Our target is a DUF6894 domain-containing protein from Methylobacteriaceae: MARYFFDIHDGADLRDEVGREIGDPLALRREALRVMTALMAAEAEDSQDSTLVLTVRNETGDGVMTIRLVCQIDDR

Our starting nanobody, numbered sequentially along its chain, is: EVQLVESGGGLVQPGRSLTLSCAASGFTFDPDLIGWYRQAPGKQRELVAAIVVEPILYADSVKGRFTISRDNAKNSIYLQMNSLRPEDTALYYCAANEEGSGPMYWGQGTQVTVSS

The predicted pose of the binder on its target:
């Protein structure tokens, strides 16, 4: 088990100050993707272009994963 | 039917505290996102504090002043707001989505006004 922190940028900074114990790399990836999809569902309510960036940090502050979700709407 | 009902808003002086409550019904109390957004007049709605899957996220503007908490037995979440500032004035919404990236559900909002 290791402790990870999930920080989000959606135009503003959202900080995870507490972190959570996660037991393996697959569980870490699944949780990170679930967090990003939940936040993107909220962004979709505004029907606007959006970019979400998740940075996963370990206890020493090193970034161990970055996920970027981009929604770009082109009305033609 | 999913329902979210906020309460606890009001007019307070700068530096004071308020606690907002949100009662949820109509779904299991294990959403992928549940938390608080706010919207000031003429501004975009912004996330204030939320439990997203398991991480607890706070906007930098409220870090150290606001605390979200959850009571599963009462199907409720709370926002403790300390050291309130005039820029915290907004309509505060409780919001949630169900697991699997279902639709967002929004309460009707509770007004918080911080003014001398």
């Amino acid at each position: 088990m290791a402790r990870y922190f999930f920080d989000i940028h959606d135009g503003a900074d959202l900080r995870d100050e507490v972190g959570r114990e996660i037991g393996d790399p697959l569980a870490l990836r699944r949780e990170a993707l679930r967090v990003m999809t939940a936040l993107m569902a909220a962004e979709a309510e505004d029907s606007q272009d959006s970019t979400l960036v998740l940075t996963v940090r370990n206890e020493t502050g090193d970034g161990v994963m970055t996920i970027r979700l981009v929604c770009q709407i082109d009305d033609r | 039917e999913v329902q979210l009902v906020e309460s606890g808003g009001g007019l307070v002086q700068p530096g004071r505290s308020l606690t907002l409550s949100c009662a949820a019904s109509g779904f299991t109390f294990d959403p992928d996102l549940i938390g608080w957004y706010r919207q000031a007049p003429g501004k975009q709605r912004e996330l204030v504090a939320a439990i997203v899957v398991e991480p607890i996220l706070y906007a930098d503007s409220v870090k150290g002043r606001f605390t979200i908490s959850r009571d599963n037995a009462k199907n409720s979440i709370y926002l403790q707001m300390n050291s309130l500032r005039p820029e915290d004035t907004a309509l505060y919404y409780c919001a949630a989505n169900e697991e699997g990236s279902g639709p967002m559900y929004w309460g009707q909002g509770t007004q918080v006004t911080v003014s001398s």

Every structure here is a computed model, and every effect on binding is predicted from those models rather than measured.

We begin with D32→I and L33→T in the binder's CDR1, and the pair is expected to hurt badly. D32 forms a salt bridge with target R34, while L33 rests against target A38 and L39. The swaps remove the charge and shrink the hydrophobic side chain. Either loss could matter, but the design has no reliable modelled pose to inspect.

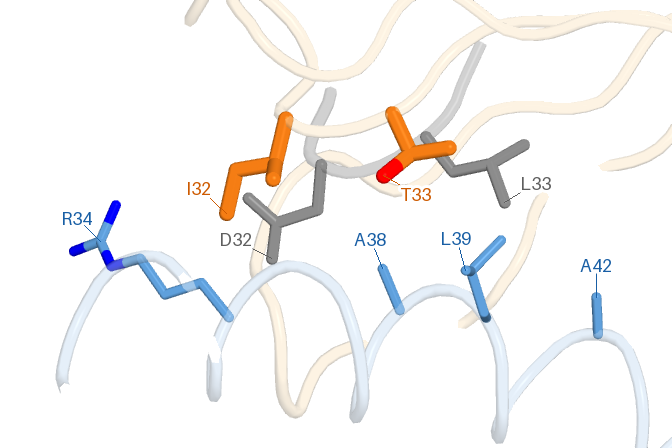
Binder D32→I and L33→T, with old side chains gray, new ones orange, and target R34, A38, L39 and A42 blue. Here and below, any dashes link polar atoms that lie close in one sampled model; the description keeps to bonds found in a majority of the models.

Back on the starting sequence, L57→N in CDR2 is predicted to be very damaging by itself. The leucine lies against target D16, and with asparagine the binder cannot be placed with confidence. The two side chains are similar in size, so we can infer that hydrophobic character matters here.

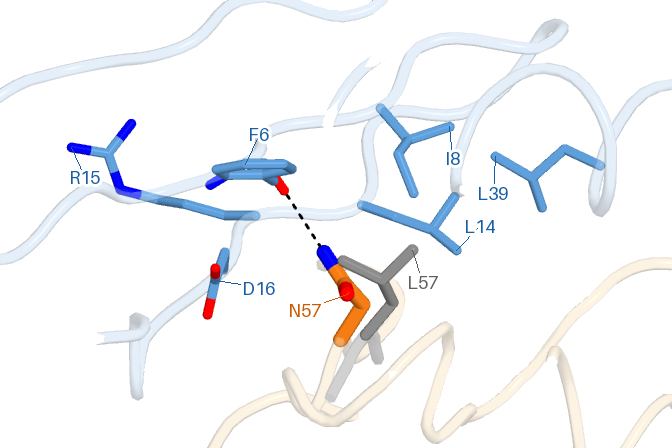
Binder L57→N beside target I8, L14 and D16.

What about L57→V, with S101→F in CDR3? This is computed to be unfavorable. Valine may be too short to preserve the packing against target D16, or phenylalanine may be too bulky where serine only grazes target T37. The pose is too uncertain to tell.

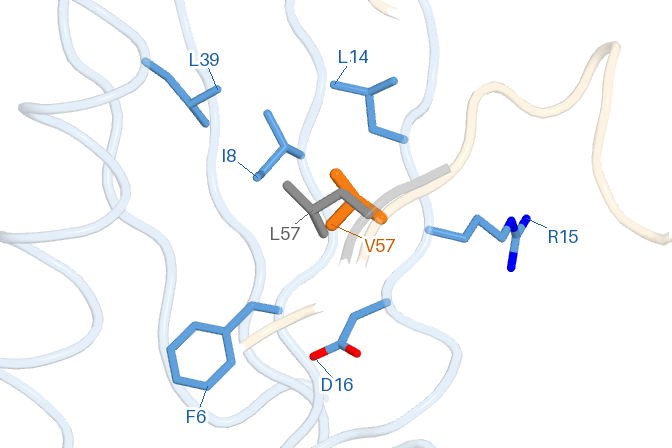
Binder L57→V with target I8, L14 and D16.

Combining L33→D with V52→I is expected to hurt a great deal. Both original residues cover a hydrophobic stretch of the target's helix, L33 at target A38 and L39, and V52 at target V35 and L39. No dependable pose emerges. Burying a charge there is plausibly costly, though the larger isoleucine could contribute.

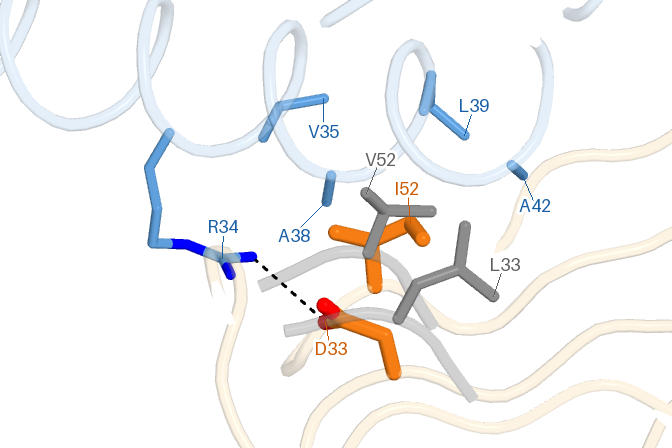
Binder L33→D and V52→I facing target V35, A38 and L39.

Next, Y58→R with M104→G is computed to be strongly unfavorable. Binder Y58 makes a backbone-to-backbone hydrogen bond with target R15, and M104 leans on target A42 and E45. The new design has no trustworthy pose, so the contacts cannot say what goes wrong.

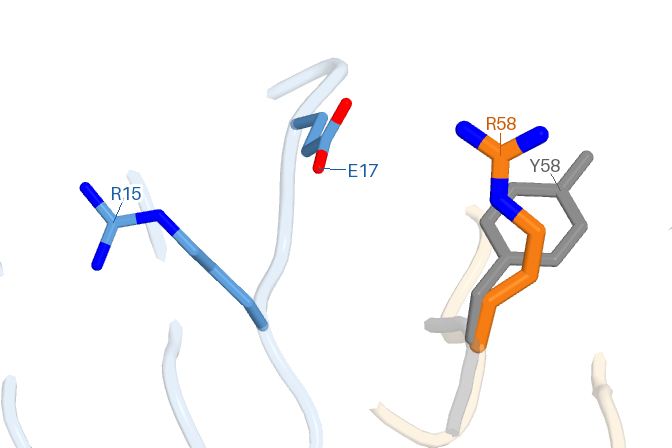
Binder Y58→R near target R15 and E17.

The pair V52→L and A59→F is predicted to be highly damaging. V52 fits against target V35 and L39, and A59 just brushes target D13 and L14. Both swaps add bulk, so crowding is a reasonable guess, but the binder's placement is unresolved.

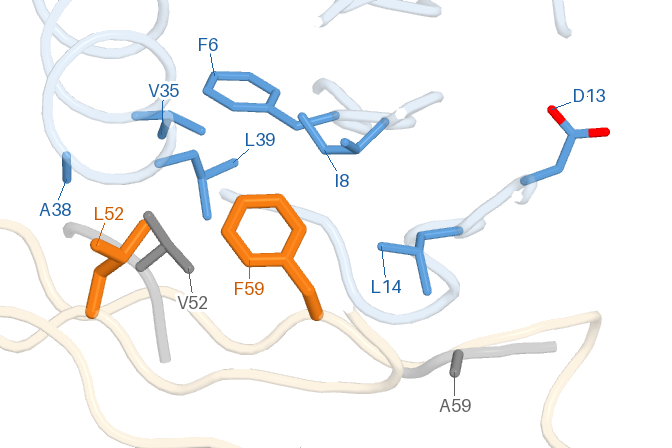
Binder V52→L and A59→F with target D13, L14, V35 and L39.

Now take L33→K with P55→R, which is expected to hurt severely. L33 sits on target A38 and L39, and P55 on target F6, R20 and V35. Long, charged side chains may suit these largely hydrophobic spots poorly, especially next to a target arginine. Again, we have no reliable pose to check.

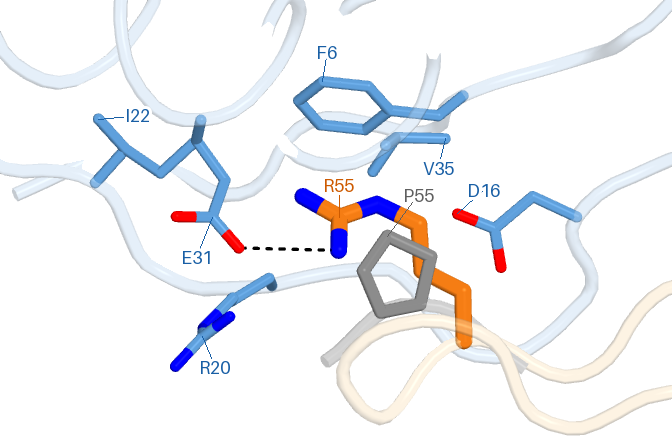
Binder P55→R among target F6, R20 and V35.

P55→T together with P103→E is predicted to be advantageous. Threonine keeps proline's contact with target F6 and trades target R20 and V35 for D16. Binder L57 gains packing on target L14, and binder E54 no longer sits near the like charge of target E31. Position 103 makes no stable contact before or after, so a better-seated CDR2 is a plausible reason, although neither swap is isolated. Both go into the running best.

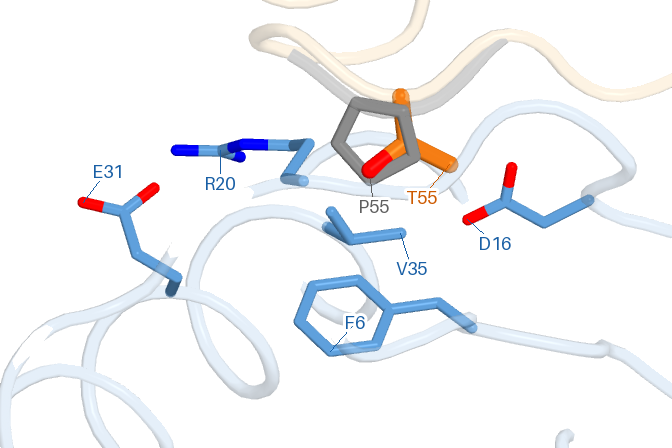
Binder P55→T with target F6, D16, R20 and V35.

On that background, V53→Q and L57→Y are computed to be unfavorable. Valine packs against target R34 and V35, whereas glutamine only skims target R20 and R34. Tyrosine keeps leucine's contacts with target I8, L14 and D16, adding target V35 and a hydrogen bond to the backbone of target F6. Despite further gains elsewhere, binder Y58 loses its backbone bond to target R15, and binder E54 and T55 lose packing. The ring may be displacing its neighbors.

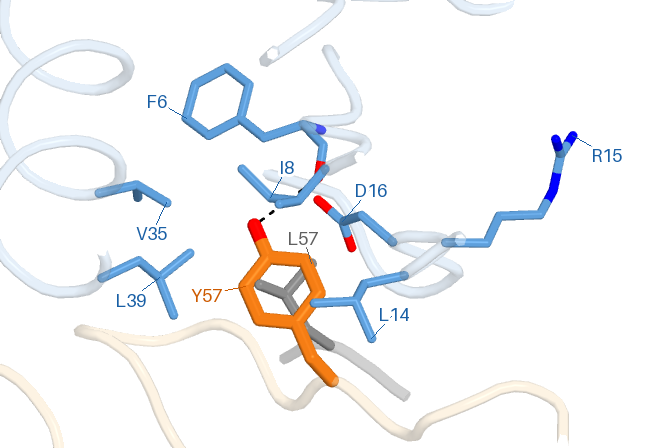
Binder L57→Y among target F6, I8, L14, D16 and V35.

The design with E54→W and A59→K is expected to hurt. Tryptophan gives up the salt bridge to target R20, but packs against target F6, R20, I22 and E31 and hydrogen-bonds to that glutamate. Lysine, like alanine, makes only glancing contact, and binder T55 loses target F6. Apparently the new contacts do not repay the costs.

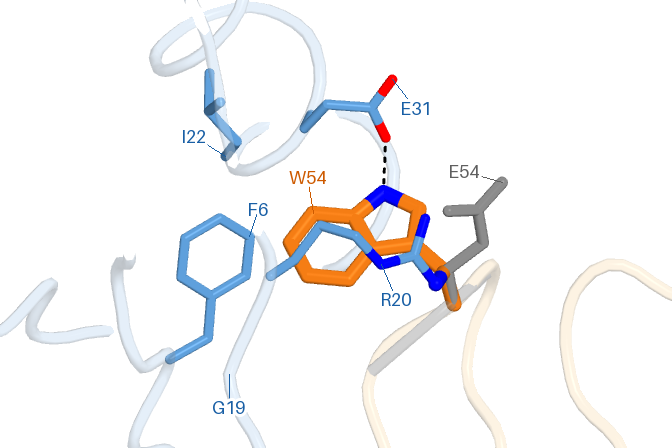
Binder E54→W beside target F6, R20, I22 and E31.

Swapping I56→V and L57→F is predicted to be severely damaging. Position 56 loses its faint contact with the target, and phenylalanine keeps target I8 and L14 but exchanges D16 for V35. Although some contacts appear elsewhere, binder Y58 and D60 lose their backbone bonds to target R15 and D13. As with tyrosine, a ring at 57 seems to disturb this pairing.

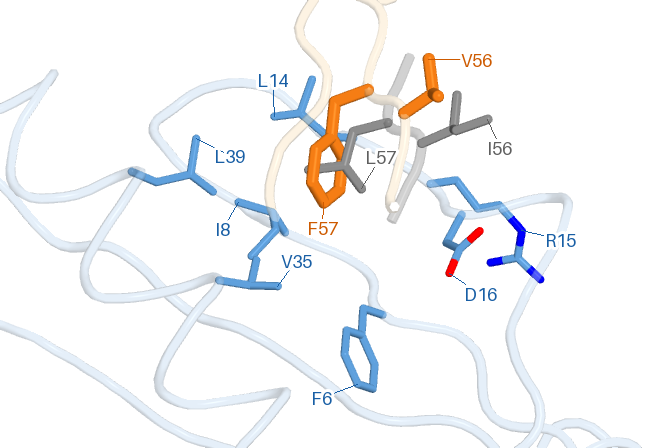
Binder I56→V and L57→F with target I8, L14, R15, D16 and V35.

For E54→Y with T55→D, the computed result is very unfavorable. Tyrosine cannot keep the salt bridge to target R20, and aspartate puts a negative charge where threonine touches target F6 and D16. Repulsion from that target aspartate is plausible, but no convincing pose is available.

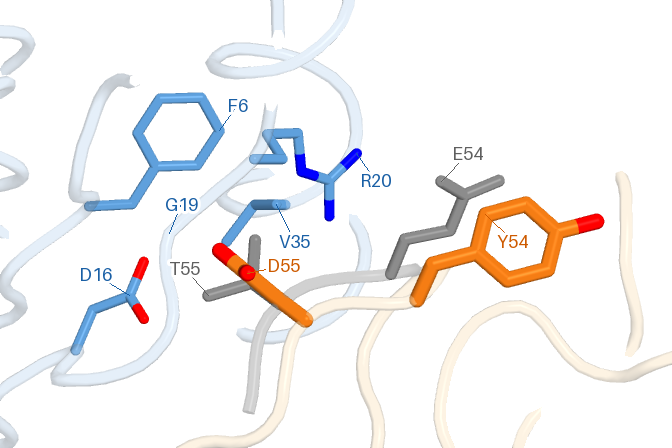
Binder E54→Y and T55→D near target F6, D16 and R20.

Now consider M104→G alone, which is expected to help. Methionine's packing on target A42 and E45 disappears, and glycine makes no lasting contact. However, binder Y37 now packs against target E43 and hydrogen-bonds to it, while binder N97 bonds to the backbone of target A38. Removing the side chain may let its neighbors settle onto the helix. This swap joins the running best.

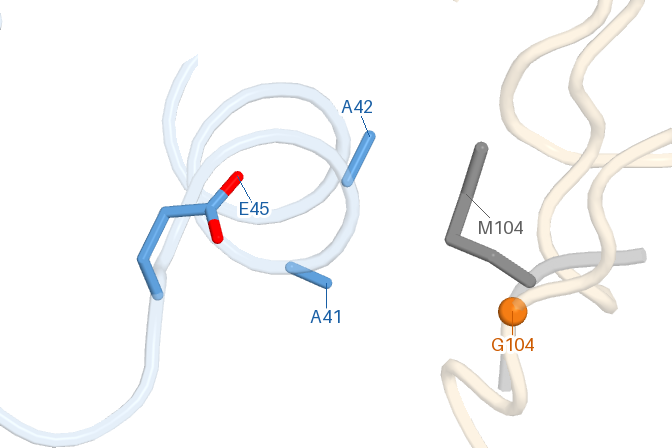
Binder M104→G opposite target A41, A42 and E45.

L33→F with V53→W is predicted to be tolerated, with no clear gain. Phenylalanine covers target L39 and A42, as leucine does in the running best. Tryptophan stays on target R34 and bonds to its backbone, but leaves target V35. Binder Y37 loses its packing and N97 its hydrogen bond, so the changes may cancel. Neither swap is kept.

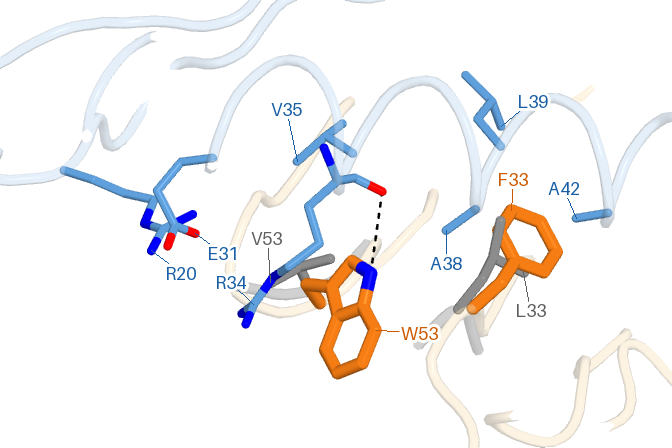
Binder L33→F and V53→W along target R34, V35, L39 and A42.

By itself, I56→V is computed to be neutral. Either side chain only brushes target R15, D16 and E17, and we keep isoleucine. This points to L57→F as the likelier problem in the earlier pair, though the background has since changed.

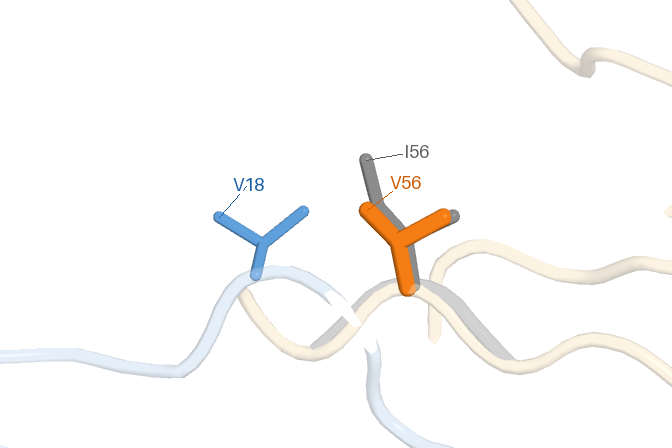
Binder I56→V near target V18.

In CDR3, G102→V is expected to make little difference. Valine turns a light touch on target A41 into packing, but binder N97 loses its bond to the backbone of target A38, perhaps an even trade. The running best stays as it is.

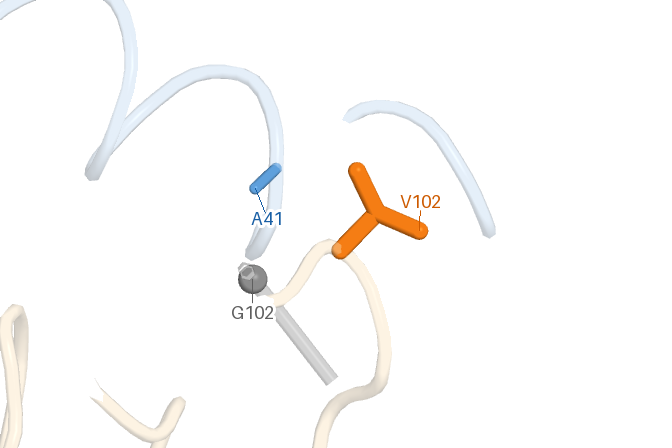
Binder G102→V beside target A41.

Pairing Y58→R with N97→V is computed to be favorable. Arginine preserves the backbone bond to target R15, while valine replaces the hydrogen bond to target A38 with packing on target A41 and A42, a natural match for a small hydrophobic side chain. Binder D60 gains a salt bridge to target R15, and binder K63 is no longer close to that positive charge. These changes may outweigh lost packing on target L14 and E17, but we cannot divide the credit. Both swaps are kept.

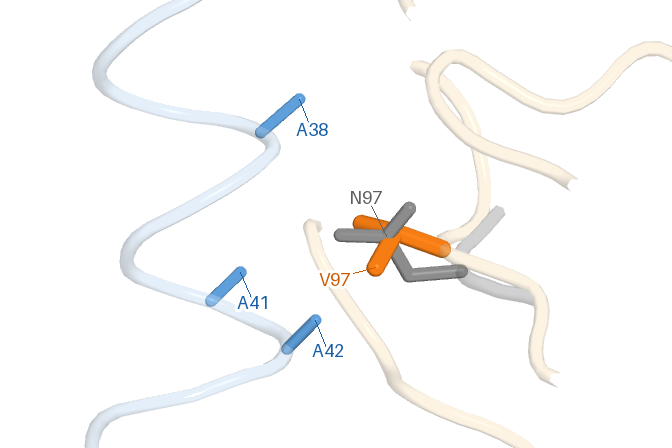
Binder N97→V facing target A38, A41 and A42.

That gives us the best design overall, predicted to bind far better than the start and carrying P55→T, Y58→R, N97→V, P103→E and M104→G: EVQLVESGGGLVQPGRSLTLSCAASGFTFDPDLIGWYRQAPGKQRELVAAIVVETILRADSVKGRFTISRDNAKNSIYLQMNSLRPEDTALYYCAAVEEGSGEGYWGQGTQVTVSS

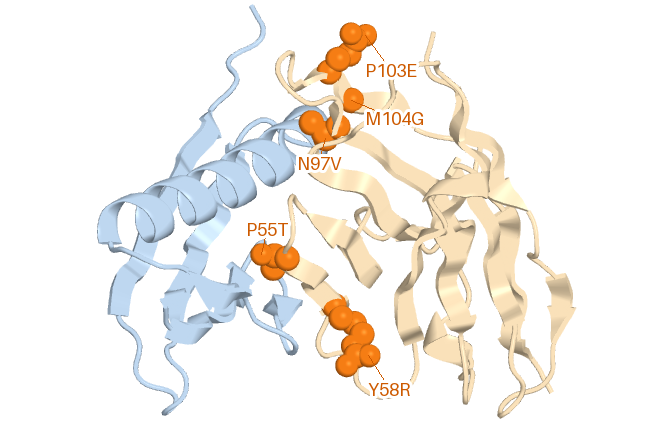
The final complex, with the target pale blue, the binder pale orange, and side chains that differ from the start as orange spheres.

Notice that it contains Y58→R and M104→G, a pair predicted to be very damaging on the starting sequence. The effect of a swap evidently can depend on the residues around it.

So what does this target want? Along its strand, the predictions favor backbone pairing from binder positions 58 and 60 to target R15 and D13, with binder L47 on target L14. They favor leucine at binder 57, against target I8 and D16: every design with a polar, shorter or aromatic residue there fares worse. Threonine suits binder 55, while both designs with a charge there fare poorly, each alongside another swap.

Along the helix, they favor hydrophobic residues at binder 33, 52 and 53, covering target R34, V35, A38 and L39. Aromatics are tolerated together at 33 and 53, whereas polar or charged residues at 33 look best avoided, on evidence from paired swaps. Near target A41 and A42, the preferred design has a compact valine at binder 97 and glycine at 104, with binder Y37 reaching target E43.

Around these patches, it keeps salt bridges from binder D32, R45, D60 and K63 to target R34, D46, R15 and E17, respectively. Above all, the predictions favor preserving the backbone pairing over adding bulk that makes new contacts at its expense.